The target is a DUF488 domain-containing protein.

Target sequence: MFKIKRVYDTPSKDDGFRVLVDRIWPRGLSKETARIDLWLREIAPSAGLRKWFGHDPAKWPTFKTRYEKELDSKSALIEELLTLEKNYGIVTLVYGARDTEHNNAVVLKEYLETRKKGRSLNNCSSH

Starting nanobody, numbered sequentially along the chain: QVQLVESGGGLVQAGGSLTLSCVASGRTSSIDAMGWFRQAPGKEREFVAAILLNNGYTNYADSVKGRFTISRDDAKNTVYLQMNSLKPEETAVYYCAAMREPSYTLLPEYYDYWGQGTQVTVSS

Co-folded model of the target and the binder:
């Protein structure tokens, strides 16, 4: 199961394996407070894409498409996250953005879930 | 303020095995990841394996998966690289590296501390 959670929200045992998916460490948090199990900075949007997006909701559809395109070239990291989810049961993608609906973790979670469904041999709803 | 010292390098026949050790000293509580890179003559330094010290999570370069194993002792100041089924192209200087974050990356510039390296020579 993949979940998303803002890094500034209190960590919980229900978060499972916590993966930071931002390129930059969260401002104002120590590693002890953030409780990050793995910082996977290379899965994050490119610096250019993040700067261009600037958390502007008007740019969201384009940001989503461009980030998905970047993820298409990162299959090894996607497979790593799918393997973590298989092994740990719960993987929480942790992010710093204030906008809980328009951020990189939302896109990444949807991307991972699409790839997970595509791997199922017994997906009866795929018709 | 962290010092890394590698040992265990040497000459081995192709198909053979070696174990490398890396001992960390100094402010070792400040590091959350350790790993190995290697550099063959005329090539760039390349990622081999890493282990996160907070939870034991490991990652390997594709070229060594199934043959190399990274591990640590419970004291968290020594990391081992078990290298099995060694190939001549794996002749290189092997470097221990450490990072202050619970992360790994193929990019050497993100690692905060480096050892001086240990030579591994695999003869055909």

Every structure and binding outcome here is computed, and nothing has been measured.

The first variant, Y104L in the binder's CDR3, is predicted to be harmful. The tyrosine lies against target L38, L40 and E80 and hydrogen-bonds to E80, whereas leucine keeps only the L38 contact. The shorter side chain probably lacks the reach and polar tip this site favors.

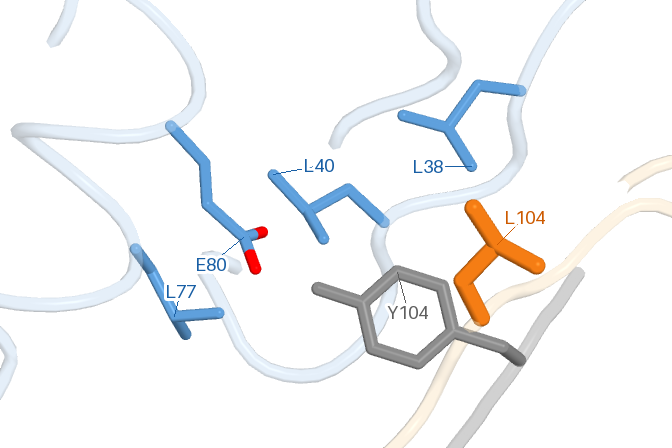
Y104L beside target L38, L40, L77 and E80, with the old side chain gray, the new one orange and target residues blue. The close-ups each come from a single predicted structure, whose polar contacts are dashed; the discussion ignores those that don't recur across predictions.

N55H, in CDR2, is expected to reduce affinity sharply. Asparagine hydrogen-bonds to the backbone of target D37, and with histidine the nanobody has no reliable predicted placement. The ring may be unable to reproduce the amide's bonding geometry.

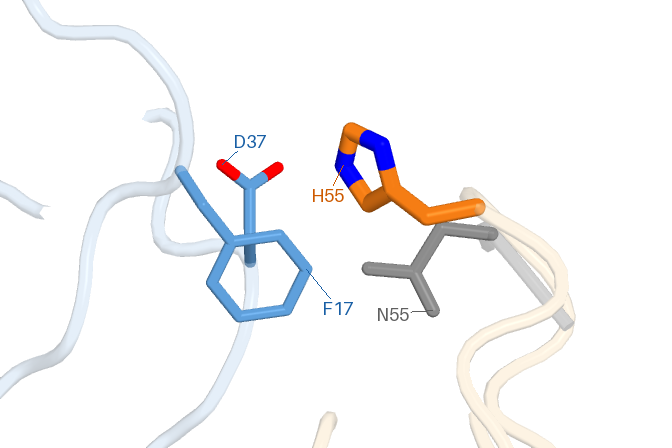
N55H with target F17 and D37.

In CDR3, S103M is predicted to be very harmful. Serine rests against target W39 and hydrogen-bonds to its backbone. The methionine variant gives no dependable complex, plausibly because it removes the hydroxyl and adds bulk where the chains come close.

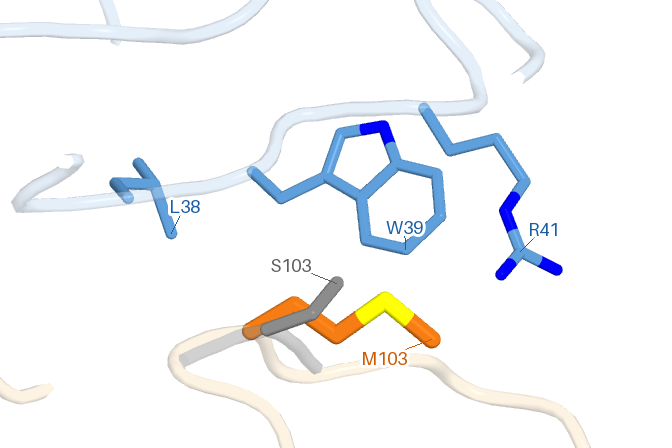
S103M near target L38, W39 and R41.

The CDR2 mutation Y57H is expected to reduce affinity. Histidine keeps tyrosine's hydrogen bond to target E80 and its contacts with F17 and L84, but loses the packing against L38 and E80. Elsewhere, binder L107 gains contact with target E42, and binder S30 loses its backbone hydrogen bond to target K31. The larger ring seems to matter beyond the bond it carries.

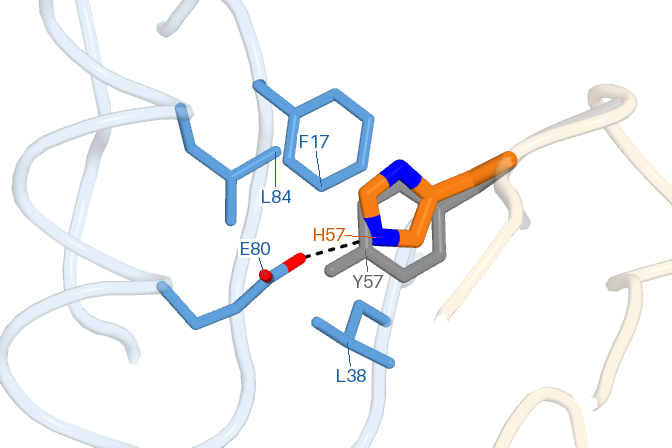
Y57H among target F17, L38, E80 and L84.

Combining D32E in CDR1, N54K in CDR2, and S103Y and L106N in CDR3 is predicted to be very harmful. Beforehand, binder D32 forms a salt bridge with target K31 and binder S103 bonds to target W39, while the binder's N54 and L106 only graze the surface. No convincing arrangement remains. Another bulky residue at 103 is a reasonable suspect, but the effects cannot be separated.

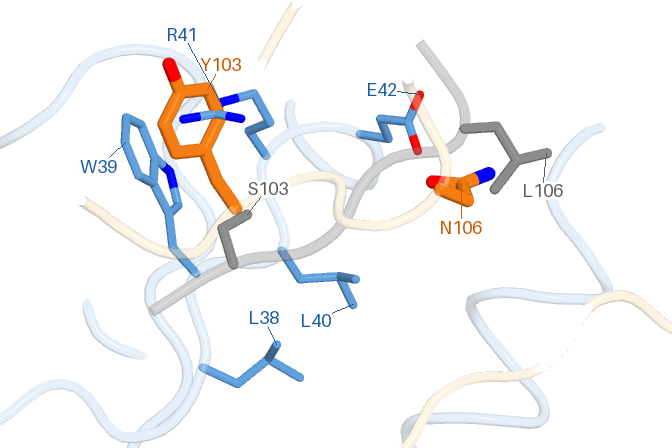
S103Y and L106N laid onto the earlier design's pose, beside target L38 through E42.

With D32Y, Y57V, P102T and Y104K, spread over all three loops, expected affinity drops steeply and the binding mode becomes uncertain. The variant removes the charge that pairs with target K31 and both tyrosines that bond to target E80. It also replaces the proline whose backbone pairs with target W39. Any of these could contribute.

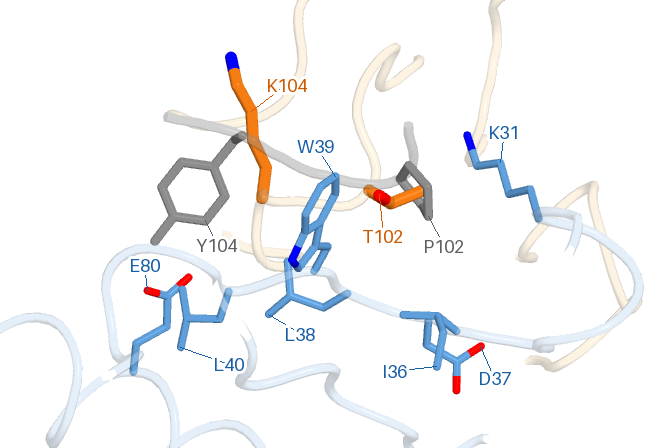
Y104K and P102T with target K31, I36 through L40, and E80.

P102R alone, in CDR3, is predicted to be very harmful. Proline makes a backbone-to-backbone hydrogen bond with target W39, and the arginine variant cannot be placed with confidence. Arginine has the same backbone carbonyl, so the likely issue is a loss of proline's rigidity or a lack of room.

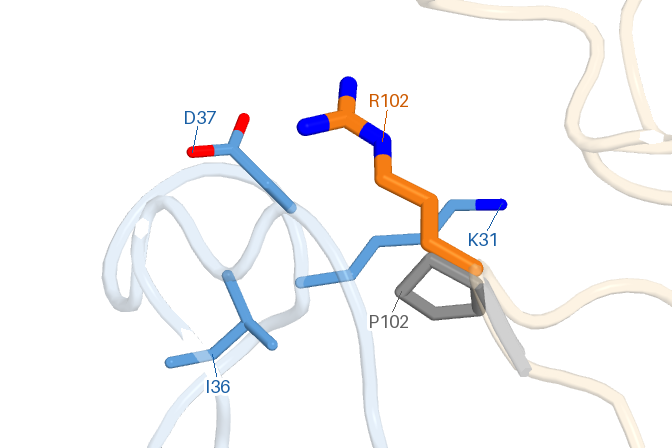
P102R near target K31, I36 and D37.

Y104F is expected to reduce affinity. Like leucine, phenylalanine retains target L38 but loses L40 and E80. The contacts of binder S30 with target K31 and binder Y57 with target L38 also disappear. Since only a hydroxyl is removed, its bond to target E80 probably helps seat this part of CDR3.

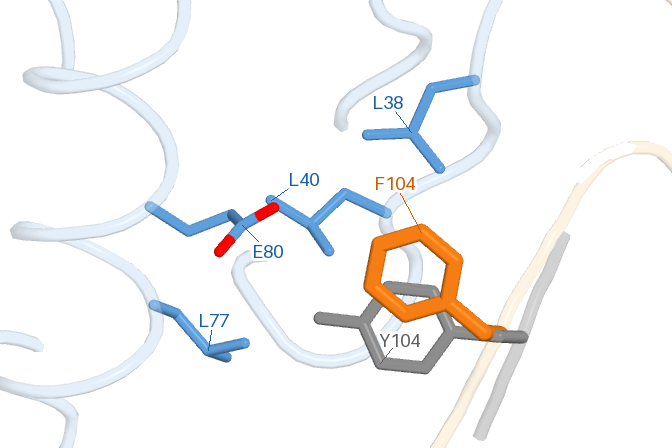
Y104F beside target L38, L40, L77 and E80.

E101F, in CDR3, is predicted to be helpful. Glutamate packs only against target W39, while phenylalanine also reaches W25 and K31. Tryptophan rings and the hydrocarbon stretch of a lysine plausibly suit an aromatic partner better than a carboxylate. This variant becomes the working design.

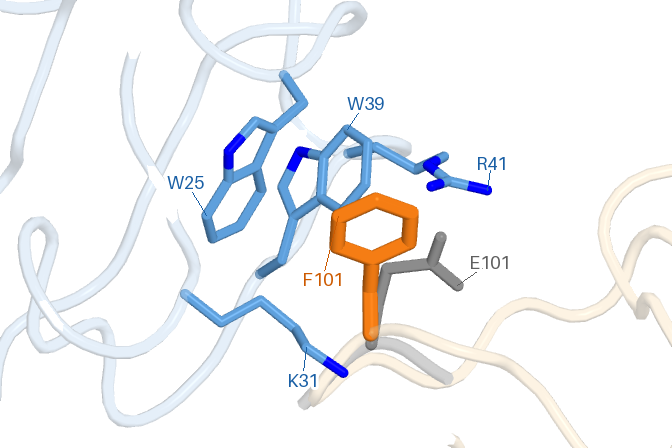
E101F with target W25, K31, W39 and R41.

Adding S30T in CDR1 with Y104F, L107Y and Y110W in CDR3 is predicted to be very harmful. In the working design, the binder's S30 and Y104 bond to target K31 and E80 respectively, its L107 brushes target E42, and its Y110 leans on target R41. The variant has no trustworthy bound structure. Y104F is already unfavorable alone, though its share of this larger loss is unknown.

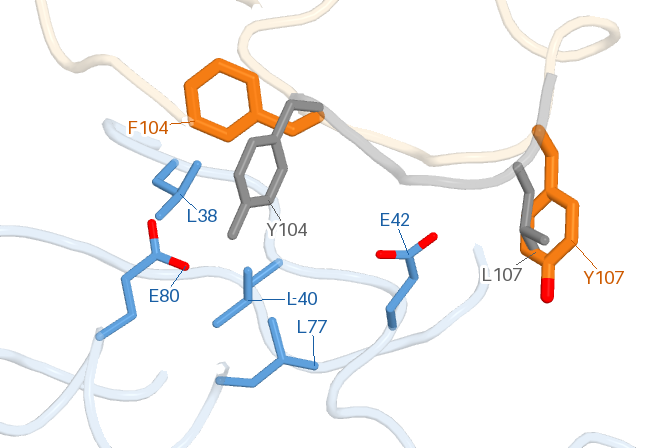
Y104F and L107Y with target L38, L40, E42, L77 and E80.

The variant carrying N55Y and N59Y in CDR2 and F101M and Y110T in CDR3 is expected to reduce affinity greatly. It replaces the asparagines that bond to target D37 and E80, along with the rings that meet the target's tryptophans and R41. No clear binding mode emerges, and no single mutation can be blamed.

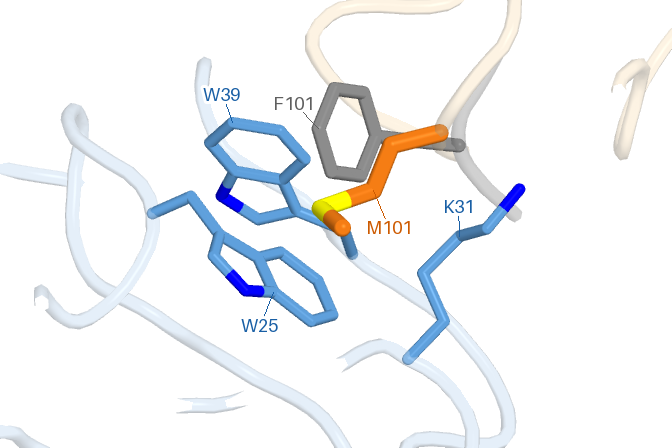
F101M laid onto the earlier design's pose, near target W25, K31 and W39.

For F101R, the prediction is a harmful change. Arginine still touches target W25 and W39, and binder P102 gains contact with W25, but the packing against target K31 is lost. A positive charge may sit less comfortably beside that lysine than a neutral ring, and the working design keeps F101.

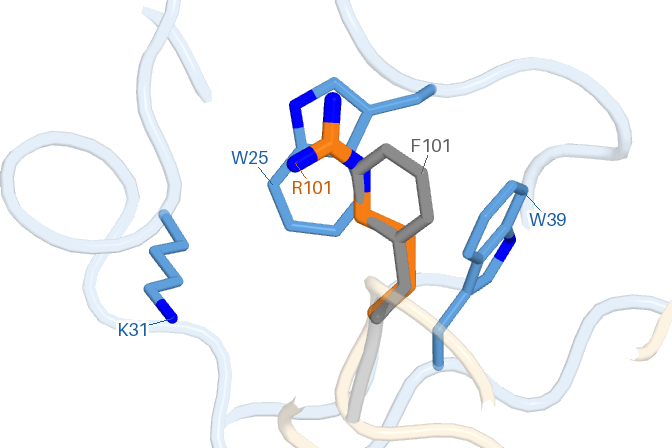
F101R beside target W25, K31 and W39.

In CDR2, L52N is expected to reduce affinity severely. Leucine makes a hydrophobic contact with target L38, and asparagine leaves the complex poorly defined. The side chains are similar in size, which suggests the cost comes from putting a polar amide against a nonpolar surface.

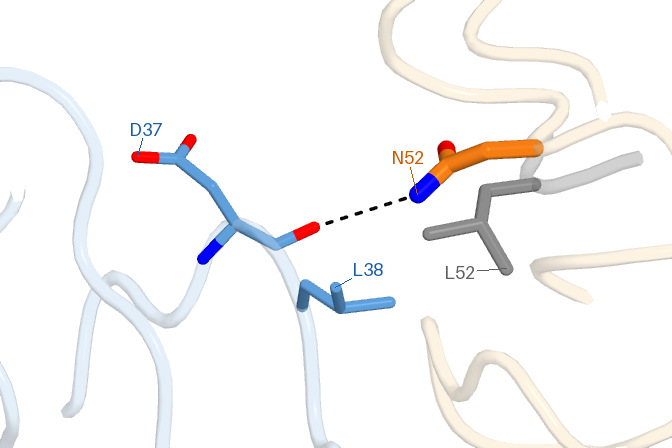
L52N with target D37 and L38.

N55R is expected to enhance affinity. In place of asparagine's bond to the backbone of target D37, arginine forms a salt bridge with D37, hydrogen-bonds to the target's G16 backbone, and lies along F17, D37 and Y88. Its own backbone bonds to target Y88. Binder N54 and P102 also engage target D37, and binder Y57 trades target L38 for Y88, although binder S103 lets go of target W39. A flexible, charged side chain apparently finds partners that histidine cannot, so size alone does not explain N55H. R55 joins F101 in the working design.

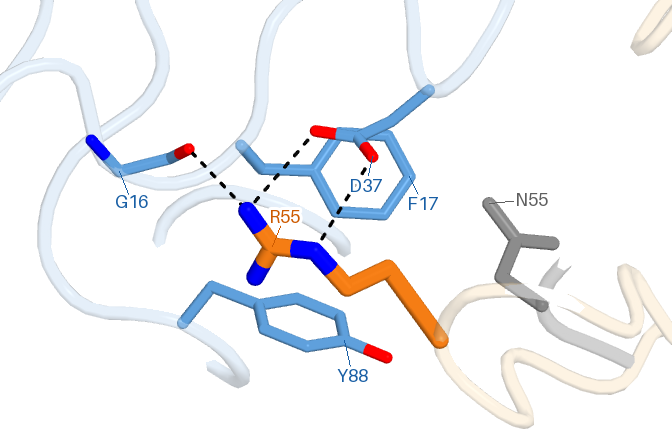
N55R among target G16, F17, D37 and Y88.

L106P, in CDR3, is predicted to be harmful. Leucine has no persistent target contact and proline only skims target E42, so the effect is probably indirect, through loop shape. Binder R55 loses its backbone bond to target Y88, and binder Y57 loses its packing there. Binder N54 shifts its bond to the backbone of target D37. New contacts from binder P102 to target I36 and binder S103 to target W39 apparently fail to compensate.

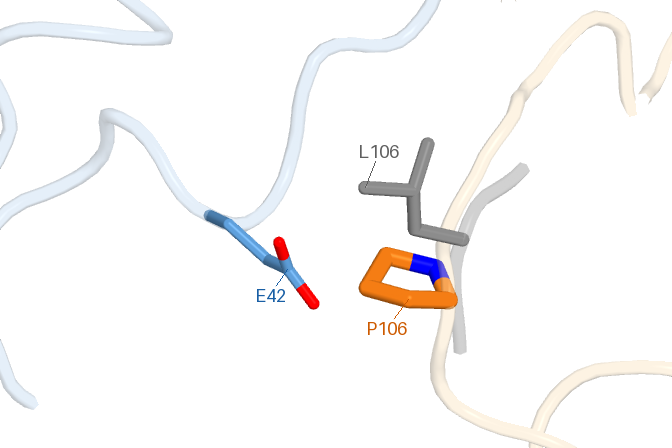
L106P near target E42, with the old binder laid onto the new pose.

Together, the CDR2 reversion R55N and the CDR3 mutations T105S, L106P and L107Y are expected to enhance affinity. Binder N55 returns to bonding the backbone of target D37, and arginine's network disappears, along with the neighboring contacts it brought to target D37 and Y88. Binder Y57 regains target L38, and binder S103 recovers its bond and packing with target W39. The binder's S105 and P106 lightly touch target E42, while its Y107 packs there as leucine did.

These contacts do not fully explain the gain. Asparagine at 55 and proline at 106 are each the poorer option in single comparisons, so the mutations probably depend on one another. The whole set is kept.

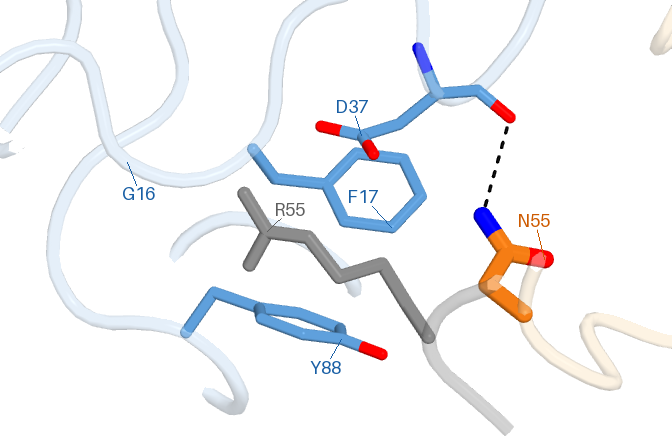
R55N with target G16, F17, D37 and Y88.

That variant is the best design overall, with a confidently modelled interface and predicted binding far better than at the start. It differs from the starting nanobody by E101F, T105S, L106P and L107Y.

Final sequence: QVQLVESGGGLVQAGGSLTLSCVASGRTSSIDAMGWFRQAPGKEREFVAAILLNNGYTNYADSVKGRFTISRDDAKNTVYLQMNSLKPEETAVYYCAAMRFPSYSPYPEYYDYWGQGTQVTVSS

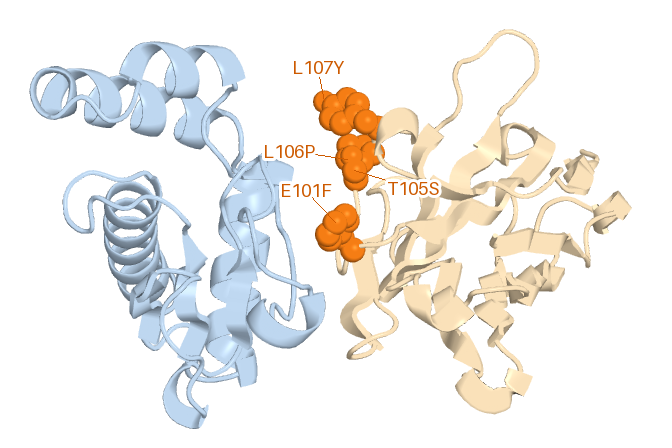
The whole final complex, with the target pale blue, the binder pale orange and side chains that differ from the start as orange spheres.

Against this target, the predictions favor a binder that follows the target's D37 to E42 stretch closely. In CDR3, that means proline at 102 and a small serine at 103 to meet the backbone of target W39, with phenylalanine at 101 against target W25, K31 and W39. Tyrosines at binder 57 and 104 combine packing around target L38 with hydrogen bonds to E80, and binder 52 favors a hydrophobic leucine. Binder D32 and Y110 keep their contacts with target K31 and R41, though neither is tested alone.

Binder 55 can address target D37 with asparagine or arginine, depending on context, and serine, proline and tyrosine at binder 105 to 107 are supported only as a set alongside N55. The predictions argue against shrinking the tyrosine at 57, removing the hydroxyl at 104, putting long side chains at 102 or 103, making 52 polar, using histidine at 55, or placing a charge at 101.